# Tuning a nanobody against an actinomycete carrier domain

The starting design was a 124-residue nanobody that sat across a mostly helical face of a carrier domain-containing protein from Actinomycetes.

Target sequence: MENVTSVLDATLRAKIKSLVCEALRAEPGTVTLTSHFVDDHAADSLQFIDVLTSIERECDVLIDPQEMSRMTTLGGIYAVVAEAR

Starting nanobody: QVQLVESGGGLVQAGGSLKVSCAASGRTSRIWAMAWFRQAPGKEREFVSGILWNVISEYADSVKGRFTISRDNTKNTVSLQMDSLKPEDTAVYYCAASTRRYFSLPRRESYNYWGQGTQVTVSS

The two are predicted to dock like this:
């Protein structure tokens, strides 16, 4: 079921997911809110940094290193970006 | 603005274990990655292991399965547990840190802060 009450966040969430899937070279259907970039998608350090830098660039946010532990899932990235805006 | 101090080096017999640690002080909240490099006499400093925050670890092929890196962000320390040590592991081990947003864990040039090194000697 689509969450239409998050119109502002829905467009941004779709962009973020696209950036993550591109960086991880993962099929969009396999990247869920809770799937772990390292454990479930075998992300290496370069792929993970590519995710972070793409998010910062495309979402116009600055992410502190202390947020890294939260940014191992798509859901975590959504939360960190929402807080940074 | 970051200072790194290694400890835990020493002399150990081949097949033995040793743990080296690195304490970071100063503006440690800006550290993205920490790593261990090593330098044997007459050789270039080489990557051993690195860790991105406490999320992703990488290892040089020569140490995979024998060495384990860990980072404790509350104590601002990174440690390298070295098991099944061989004489060829003998080197000065250097702690390194990166405060840059853009880096590669195995690249020496990614790290802008370095410790003084600690000697690890593995005897046959």
């Amino acid at each position: 079921m689509e969450n239409v009450t998050s119109v502002l966040d829905a467009t941004l969430r779709a962009k973020i997911k696209s950036l993550v899937c591109e960086a991880l070279r993962a099929e969009p259907g396999t990247v869920t809110l809770t799937s772990h970039f390292v454990d479930d998608h075998a992300a290496d350090s370069l792929q993970f940094i590519d995710v972070l830098t793409s998010i910062e660039r495309e979402c116009d946010v600055l992410i502190d290193p202390q947020e890294m532990s939260r940014m191992t899932t798509l859901g975590g990235i959504y939360a960190v970006v929402a807080e940074a805006r | 603005q970051v200072q790194l101090v290694e400890s835990g080096g020493g002399l150990v017999q081949a097949g033995g274990s040793l743990k080296v640690s690195c304490a970071a002080s100063g503006r440690t909240s800006r550290i993205w990655a920490m790593a261990w490099f090593r330098q044997a006499p007459g050789k270039e400093r080489e990557f051993v292991s690195g860790i991105l925050w406490n999320v992703i670890s990488e290892y040089a092929d020569s140490v995979k399965g024998r060495f384990t890196i860990s980072r404790d962000n509350t104590k601002n320390t990174v440690s390298l547990q070295m098991d099944s040590l061989k004489p060829e592991d003998t080197a000065v081990y250097y702690c390194a840190a990166s405060t840059r947003r853009y880096f590669s864990l195995p690249r020496r040039e990614s790290y802008n802060y370095w410790g003084q090194g600690t000697q690890v000697t593995v005897s046959s």

Positions are numbered sequentially along each chain, without an antibody numbering scheme. All structures and binding effects here are computed estimates, which only experiments could confirm.

The binder's CDR1 laid W32 against target L52, D64, P65 and M68. CDR2 covered a hydrophobic patch around target F48, I49 and M68, with hydrogen bonds to target S45 and S69 at its edges. From CDR3, R101 formed a salt bridge with target E56, while Y102, F103 and L105 rested on target T53, I49 and S45, respectively.

## Trial 1: R101G, Y102P, F103I

Together, these CDR3 substitutions gave a large predicted loss, with no reliable pose. Binder R101 had paired with target E56 and hydrogen-bonded to the target I63 backbone, which glycine has no side chain to do. The rings against target T53 and I49 went too, and putting glycine beside proline may have reshaped the loop. The starting design stayed as the working design.

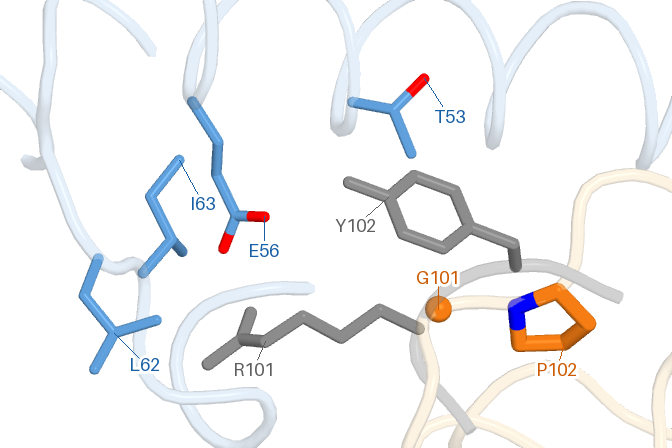
R101G and Y102P near target T53, E56, L62 and I63, with old side chains gray, new ones orange and target residues blue. In every panel, a dashed line is a polar contact in that particular model; the description keeps to bonds found in a majority of the models.

## Trial 2: I56L, F103L

This pair was predicted to be neutral. In CDR2, L56 kept isoleucine's packing on target V38, D44 and S45 but lost F48. In CDR3, L103 only grazed target L46 and I49, where phenylalanine had packed on I49. Both positions seemed to tolerate a different hydrophobic shape, but neither substitution was kept.

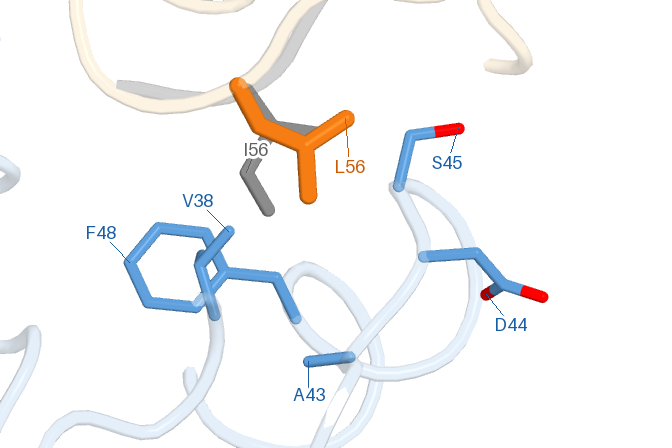
I56L beside target V38, A43, D44, S45 and F48.

## Trial 3: L52I, L105W

Predicted affinity was far lower with L52I in CDR2 and L105W in CDR3, and the pair was dropped. Binder L52 had nestled among target F48, I49 and M68, and binder L105 had lain on target S45. Isoleucine branches closer to the backbone and tryptophan is much bulkier, so either might have fitted poorly, but there was no dependable pose to check.

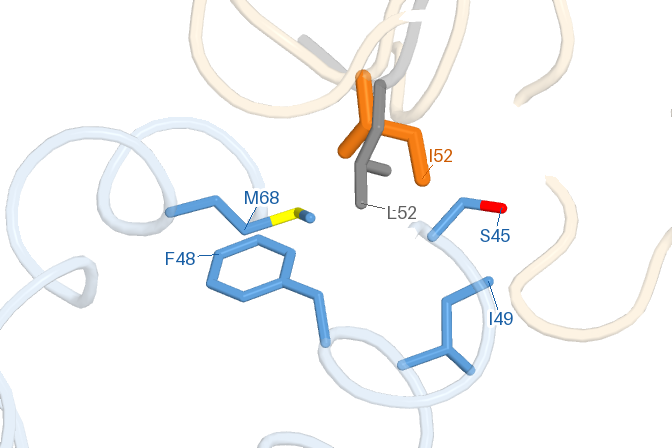
L52I with target S45, F48, I49 and M68.

## Trial 4: N54D, I56L, F103L

Adding N54D in CDR2 to the pair from trial 2 was predicted to be beneficial, and all three entered the working design. Binder D54 hydrogen-bonded to target S69, as asparagine had. Binder L56 again lost target F48, while L103 now packed on target I49. The binder's L105 backbone gained a hydrogen bond to target S45, although binder E58 came close to the like-charged target D44.

The comparison with trial 2 credited N54D, at least alongside those leucines. A carboxylate can be a stronger hydrogen-bond acceptor than an amide, but the contacts did not establish the cause.

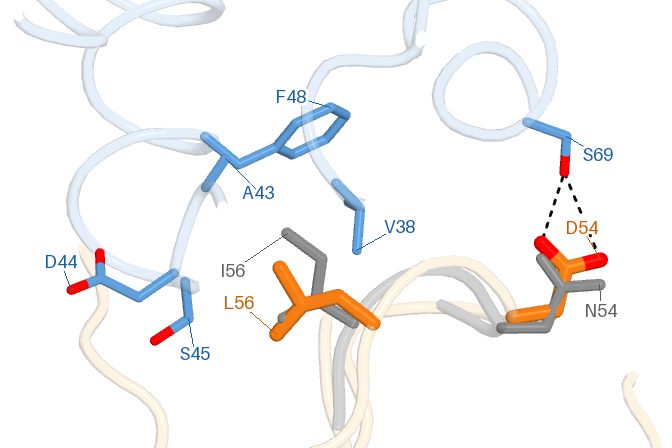
I56L and N54D among target V38, A43, D44, S45, F48 and S69.

## Trial 5: I31V, L52V, L103V

These valines, one in each CDR, were predicted to be strongly deleterious and were discarded. Binder I31 had only brushed target P65, whereas binder L52 had packed on target F48, I49 and M68, and binder L103 on I49. The pose became uncertain. Shorter side chains plausibly could not reach the hydrophobic patch.

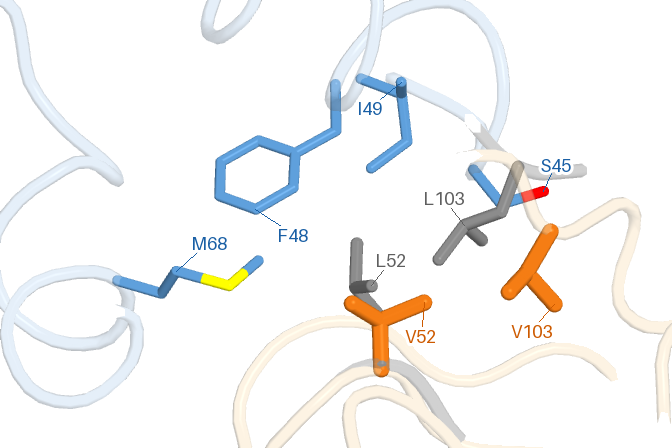
L52V and L103V next to target S45, F48, I49 and M68.

## Trial 6: V55A, E58L

A large predicted loss followed these CDR2 substitutions, so neither was kept. Binder V55 had covered target F48, M68 and T72, and alanine offered less surface. Binder E58 had hydrogen-bonded to both the side chain and backbone of target S45. Leucine removed the charge near target D44 but could not make those bonds, perhaps a poor exchange. No trustworthy pose emerged.

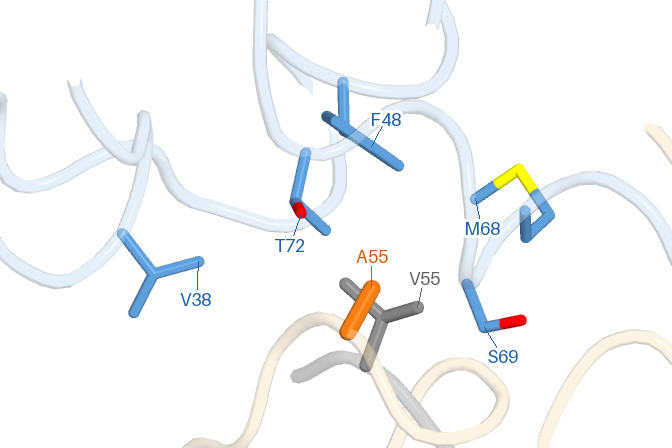
V55A with target V38, F48, M68, S69 and T72.

## Trial 7: L56P, Y102A

With L56P in CDR2 and Y102A in CDR3, predicted affinity fell sharply and the working design stood. Binder L56 had packed on target V38, D44 and S45, and binder Y102 on target T53. Proline restricts the backbone and alanine removes the ring, so either could explain why the variant had no credible pose.

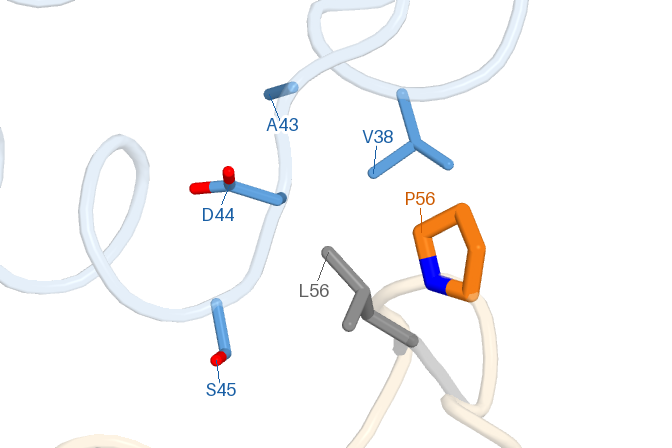
L56P, with the variant laid onto the earlier design's pose, near target V38, A43, D44 and S45.

## Trial 8: W53Y, D54N, L56S

This CDR2 set was predicted to be highly deleterious and was set aside. Binder W53 had spread over target P65, Q66 and M68. D54N restored the starting asparagine at the position facing target S69, and L56S put a small polar group where leucine had met target V38. Lost hydrophobic packing may have contributed, but without a reliable pose the effects could not be separated.

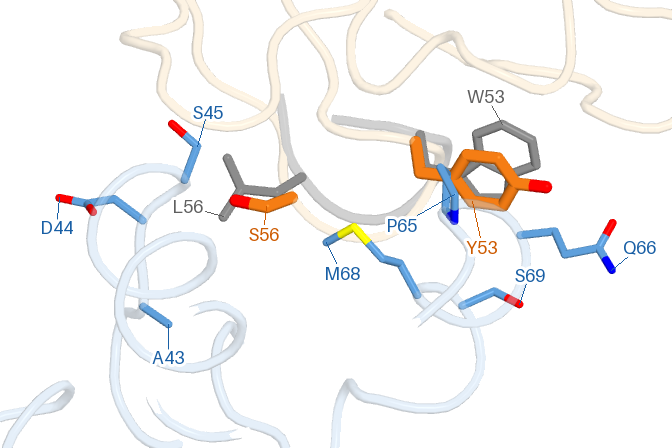
W53Y and L56S with target A43, D44, S45, P65, Q66, M68 and S69.

## Trial 9: L52Y, S104V

Predicted affinity was essentially unchanged by L52Y in CDR2 and S104V in CDR3. Binder Y52 kept target F48 and I49 but lost M68. Binder V104 skimmed target S45 and L46, little more than serine had done.

Elsewhere, binder W53 gained a hydrogen bond to the target P65 backbone, and binder L56 and Y102 reached target F48 and I49, respectively. Contacts with target D64, Q66 and S69 were lost. Gains and losses apparently balanced, suggesting that binder position 52 had room for a ring. The pair was not adopted.

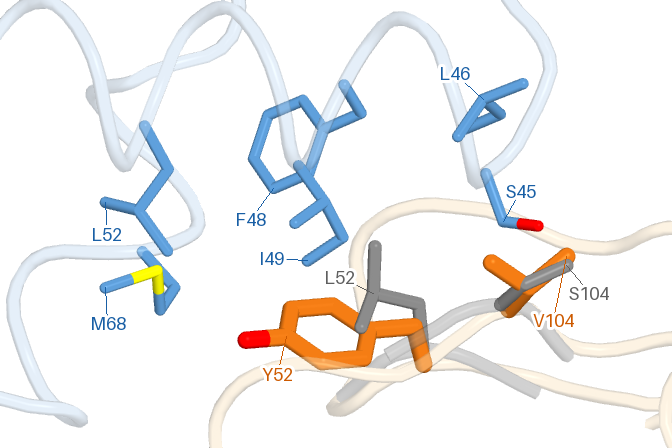
L52Y and S104V against target S45, L46, F48, I49, L52 and M68.

## Trial 10: W32M, V55I

W32M in CDR1 and V55I in CDR2 produced a predicted gain, and both were carried forward. Binder M32 kept target P65 and M68 while giving up D64. Binder I55 added target S69 to valine's contacts with F48, M68 and T72.

Binder Y102 also moved off target T53 to pack on L46 and I49 and hydrogen-bond to D50. That setting suits tyrosine, with nonpolar neighbors for the ring and a carboxylate for the hydroxyl. It may explain the gain, though neither substitution could be credited alone.

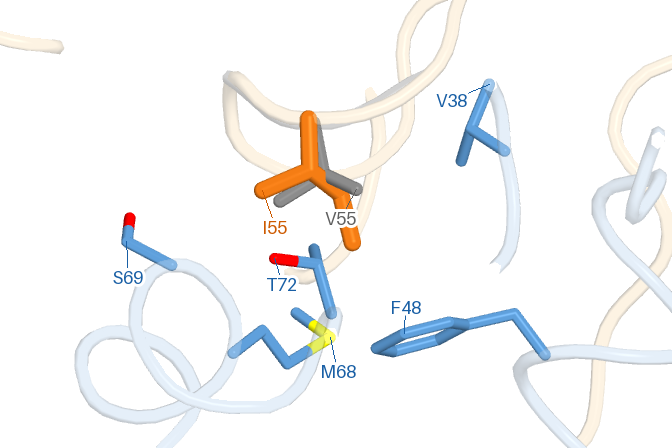
V55I among target V38, F48, M68, S69 and T72.

## Trial 11: M32W, R101I

Combining M32W in CDR1 with R101I in CDR3 gave a large predicted loss, and both were rejected. Binder I101 packed on target L52, T53, E56 and I63 but lacked arginine's salt bridge and hydrogen bond. The pose shifted. Binder W32 added target I63 and D64 to methionine's contacts, and binder R30 paired with D64, while binder L52 left target F48 and M68 and the bond to target S69 vanished.

Since earlier working designs had carried W32, R101I was the likelier cause: a hydrocarbon cannot balance the charge of target E56.

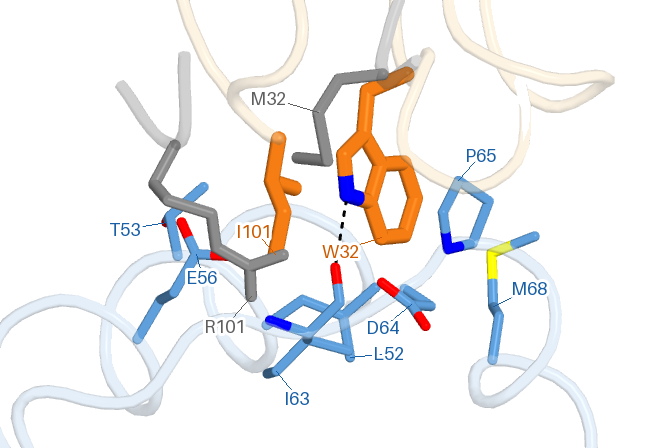
M32W and R101I, with the old binder laid onto the new pose, near target L52, T53, E56, I63, D64, P65 and M68.

## Trial 12: R30S, W53F, D54S

R30S in CDR1 with W53F and D54S in CDR2 left predicted affinity much lower, and none was retained. Neither serine held a steady contact, whereas binder R30 had grazed target P65 and binder D54 had bonded to target S69. Binder F53 kept target P65 and M68 but lost Q66. Binder L52 and I55 both slipped off target M68, so a general loosening of CDR2 was a possible cause.

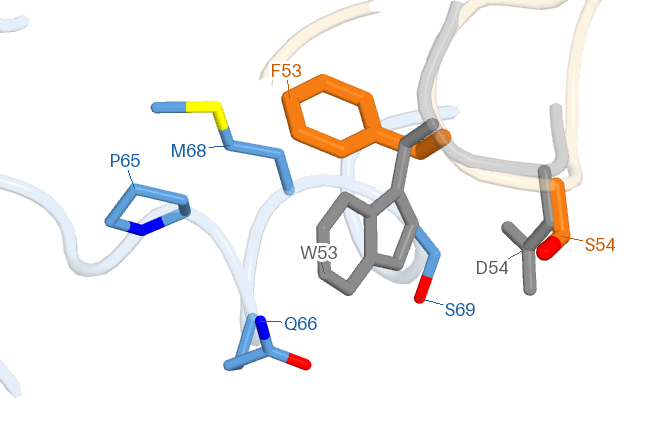
W53F and D54S beside target P65, Q66, M68 and S69.

## Trial 13: W53N, I55V

These CDR2 substitutions were predicted to be beneficial and joined the working design. Binder N53 traded tryptophan's packing on target P65, Q66 and M68 for a hydrogen bond to the P65 backbone. Binder V55 kept target F48 and M68 but released S69 and T72, and binder D54 lost its bond to S69.

A compact amide may suit the target's backbone carbonyl better than a ring does. Still, with so much contact given up, the interface only partly explained the result.

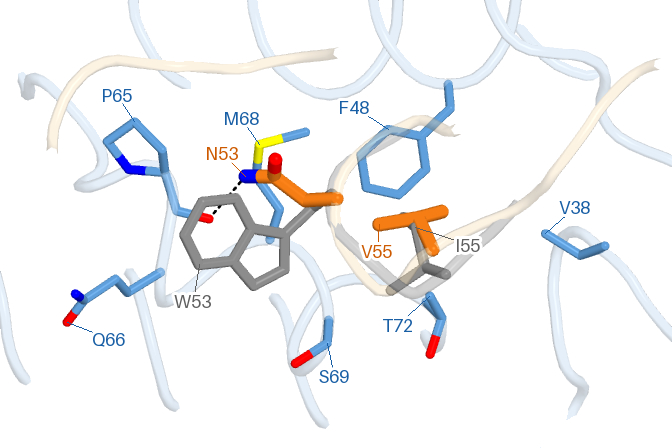
I55V and W53N with target V38, F48, P65, Q66, M68, S69 and T72.

## Trial 14: R30Y, L52Q

R30Y in CDR1 and L52Q in CDR2 were predicted to be severely deleterious, with no convincing pose, and were dropped. Binder R30 had been marginal at target P65, while binder L52 had packed on target S45, F48, I49 and M68. A polar amide in that largely hydrophobic site was the more plausible problem.

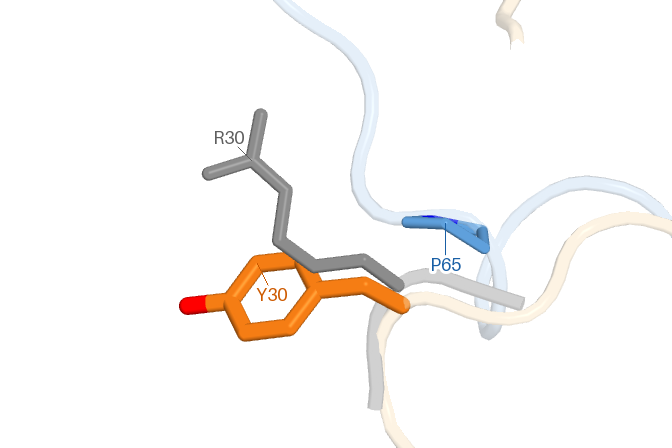
R30Y near target P65, with the variant laid onto the earlier design's pose.

## Trial 15: R101Y, Y102G

This CDR3 pair brought a large predicted loss and was not kept. Binder Y101 preserved the hydrogen bond to the target I63 backbone and packed on target T53 and E56. However, it replaced the E56 salt bridge with a hydrogen bond and lost target L62. Binder G102 merely grazed target I49, giving up tyrosine's packing and its bond to target D50. Binder N53 gained target M68, apparently too little to offset the missing charge and ring.

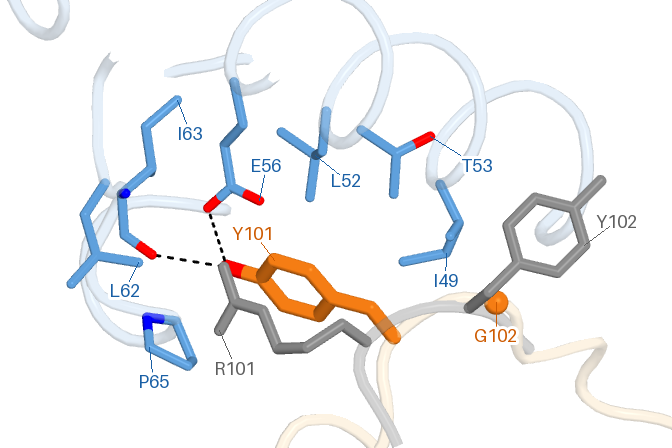
R101Y and Y102G among target I49, L52, T53, E56, L62, I63 and P65.

## Trial 16: V55N, Y102I

Predicted affinity was far lower with V55N in CDR2 and Y102I in CDR3, leaving the working design unchanged. Asparagine brought polarity to where valine had met target F48 and M68. Isoleucine could in principle pack on target L46 and I49, but had no hydroxyl for target D50. Either mismatch might explain the lack of a reliable pose.

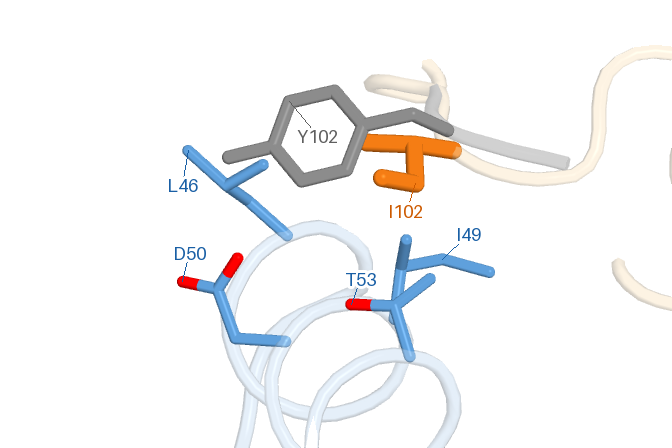
Y102I, with the variant laid onto the earlier design's pose, near target L46, I49, D50 and T53.

## The final design and what this target wants

The best design came from trial 13, with a confidently modelled interface and much higher predicted affinity than the start. It carried W32M, W53N, N54D, I56L and F103L, with binder position 55 back at valine.

Final nanobody: QVQLVESGGGLVQAGGSLKVSCAASGRTSRIMAMAWFRQAPGKEREFVSGILNDVLSEYADSVKGRFTISRDNTKNTVSLQMDSLKPEDTAVYYCAASTRRYLSLPRRESYNYWGQGTQVTVSS

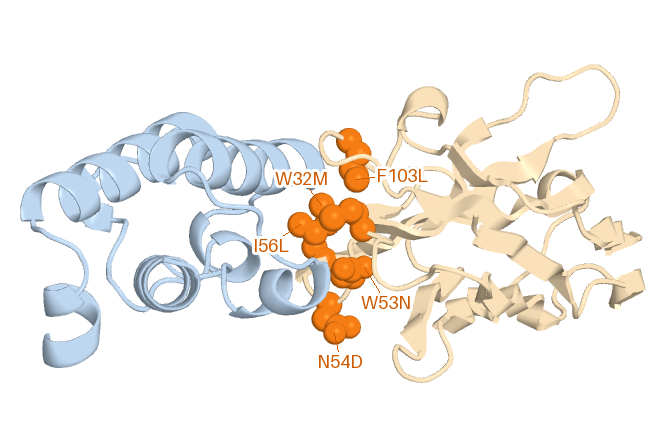
The final complex, with the target pale blue, the binder pale orange and the side chains that differ from the start as orange spheres.

The predictions favored hydrophobic cover for target F48, I49 and M68. On the binder, that meant methionine at 32, leucine (or possibly tyrosine) at 52, valine or isoleucine at 55 and leucine at 103, with L56 alongside on target V38.

Around that core, they favored matched polar partners: binder R101 for target E56 and the I63 backbone, binder Y102 for target D50, binder E58 for target S45, and binder N53 for the target P65 backbone. Aspartate was favored at binder 54, although its bond to target S69 did not persist.

Because substitutions came in groups, the warnings are inferences. The predictions argued against polar or beta-branched residues at binder 52, tiny or polar ones at 55, and proline or serine at 56. They also disfavored removing the charge at 101, the tyrosine at 102 or the hydrogen-bonding side chain at 58.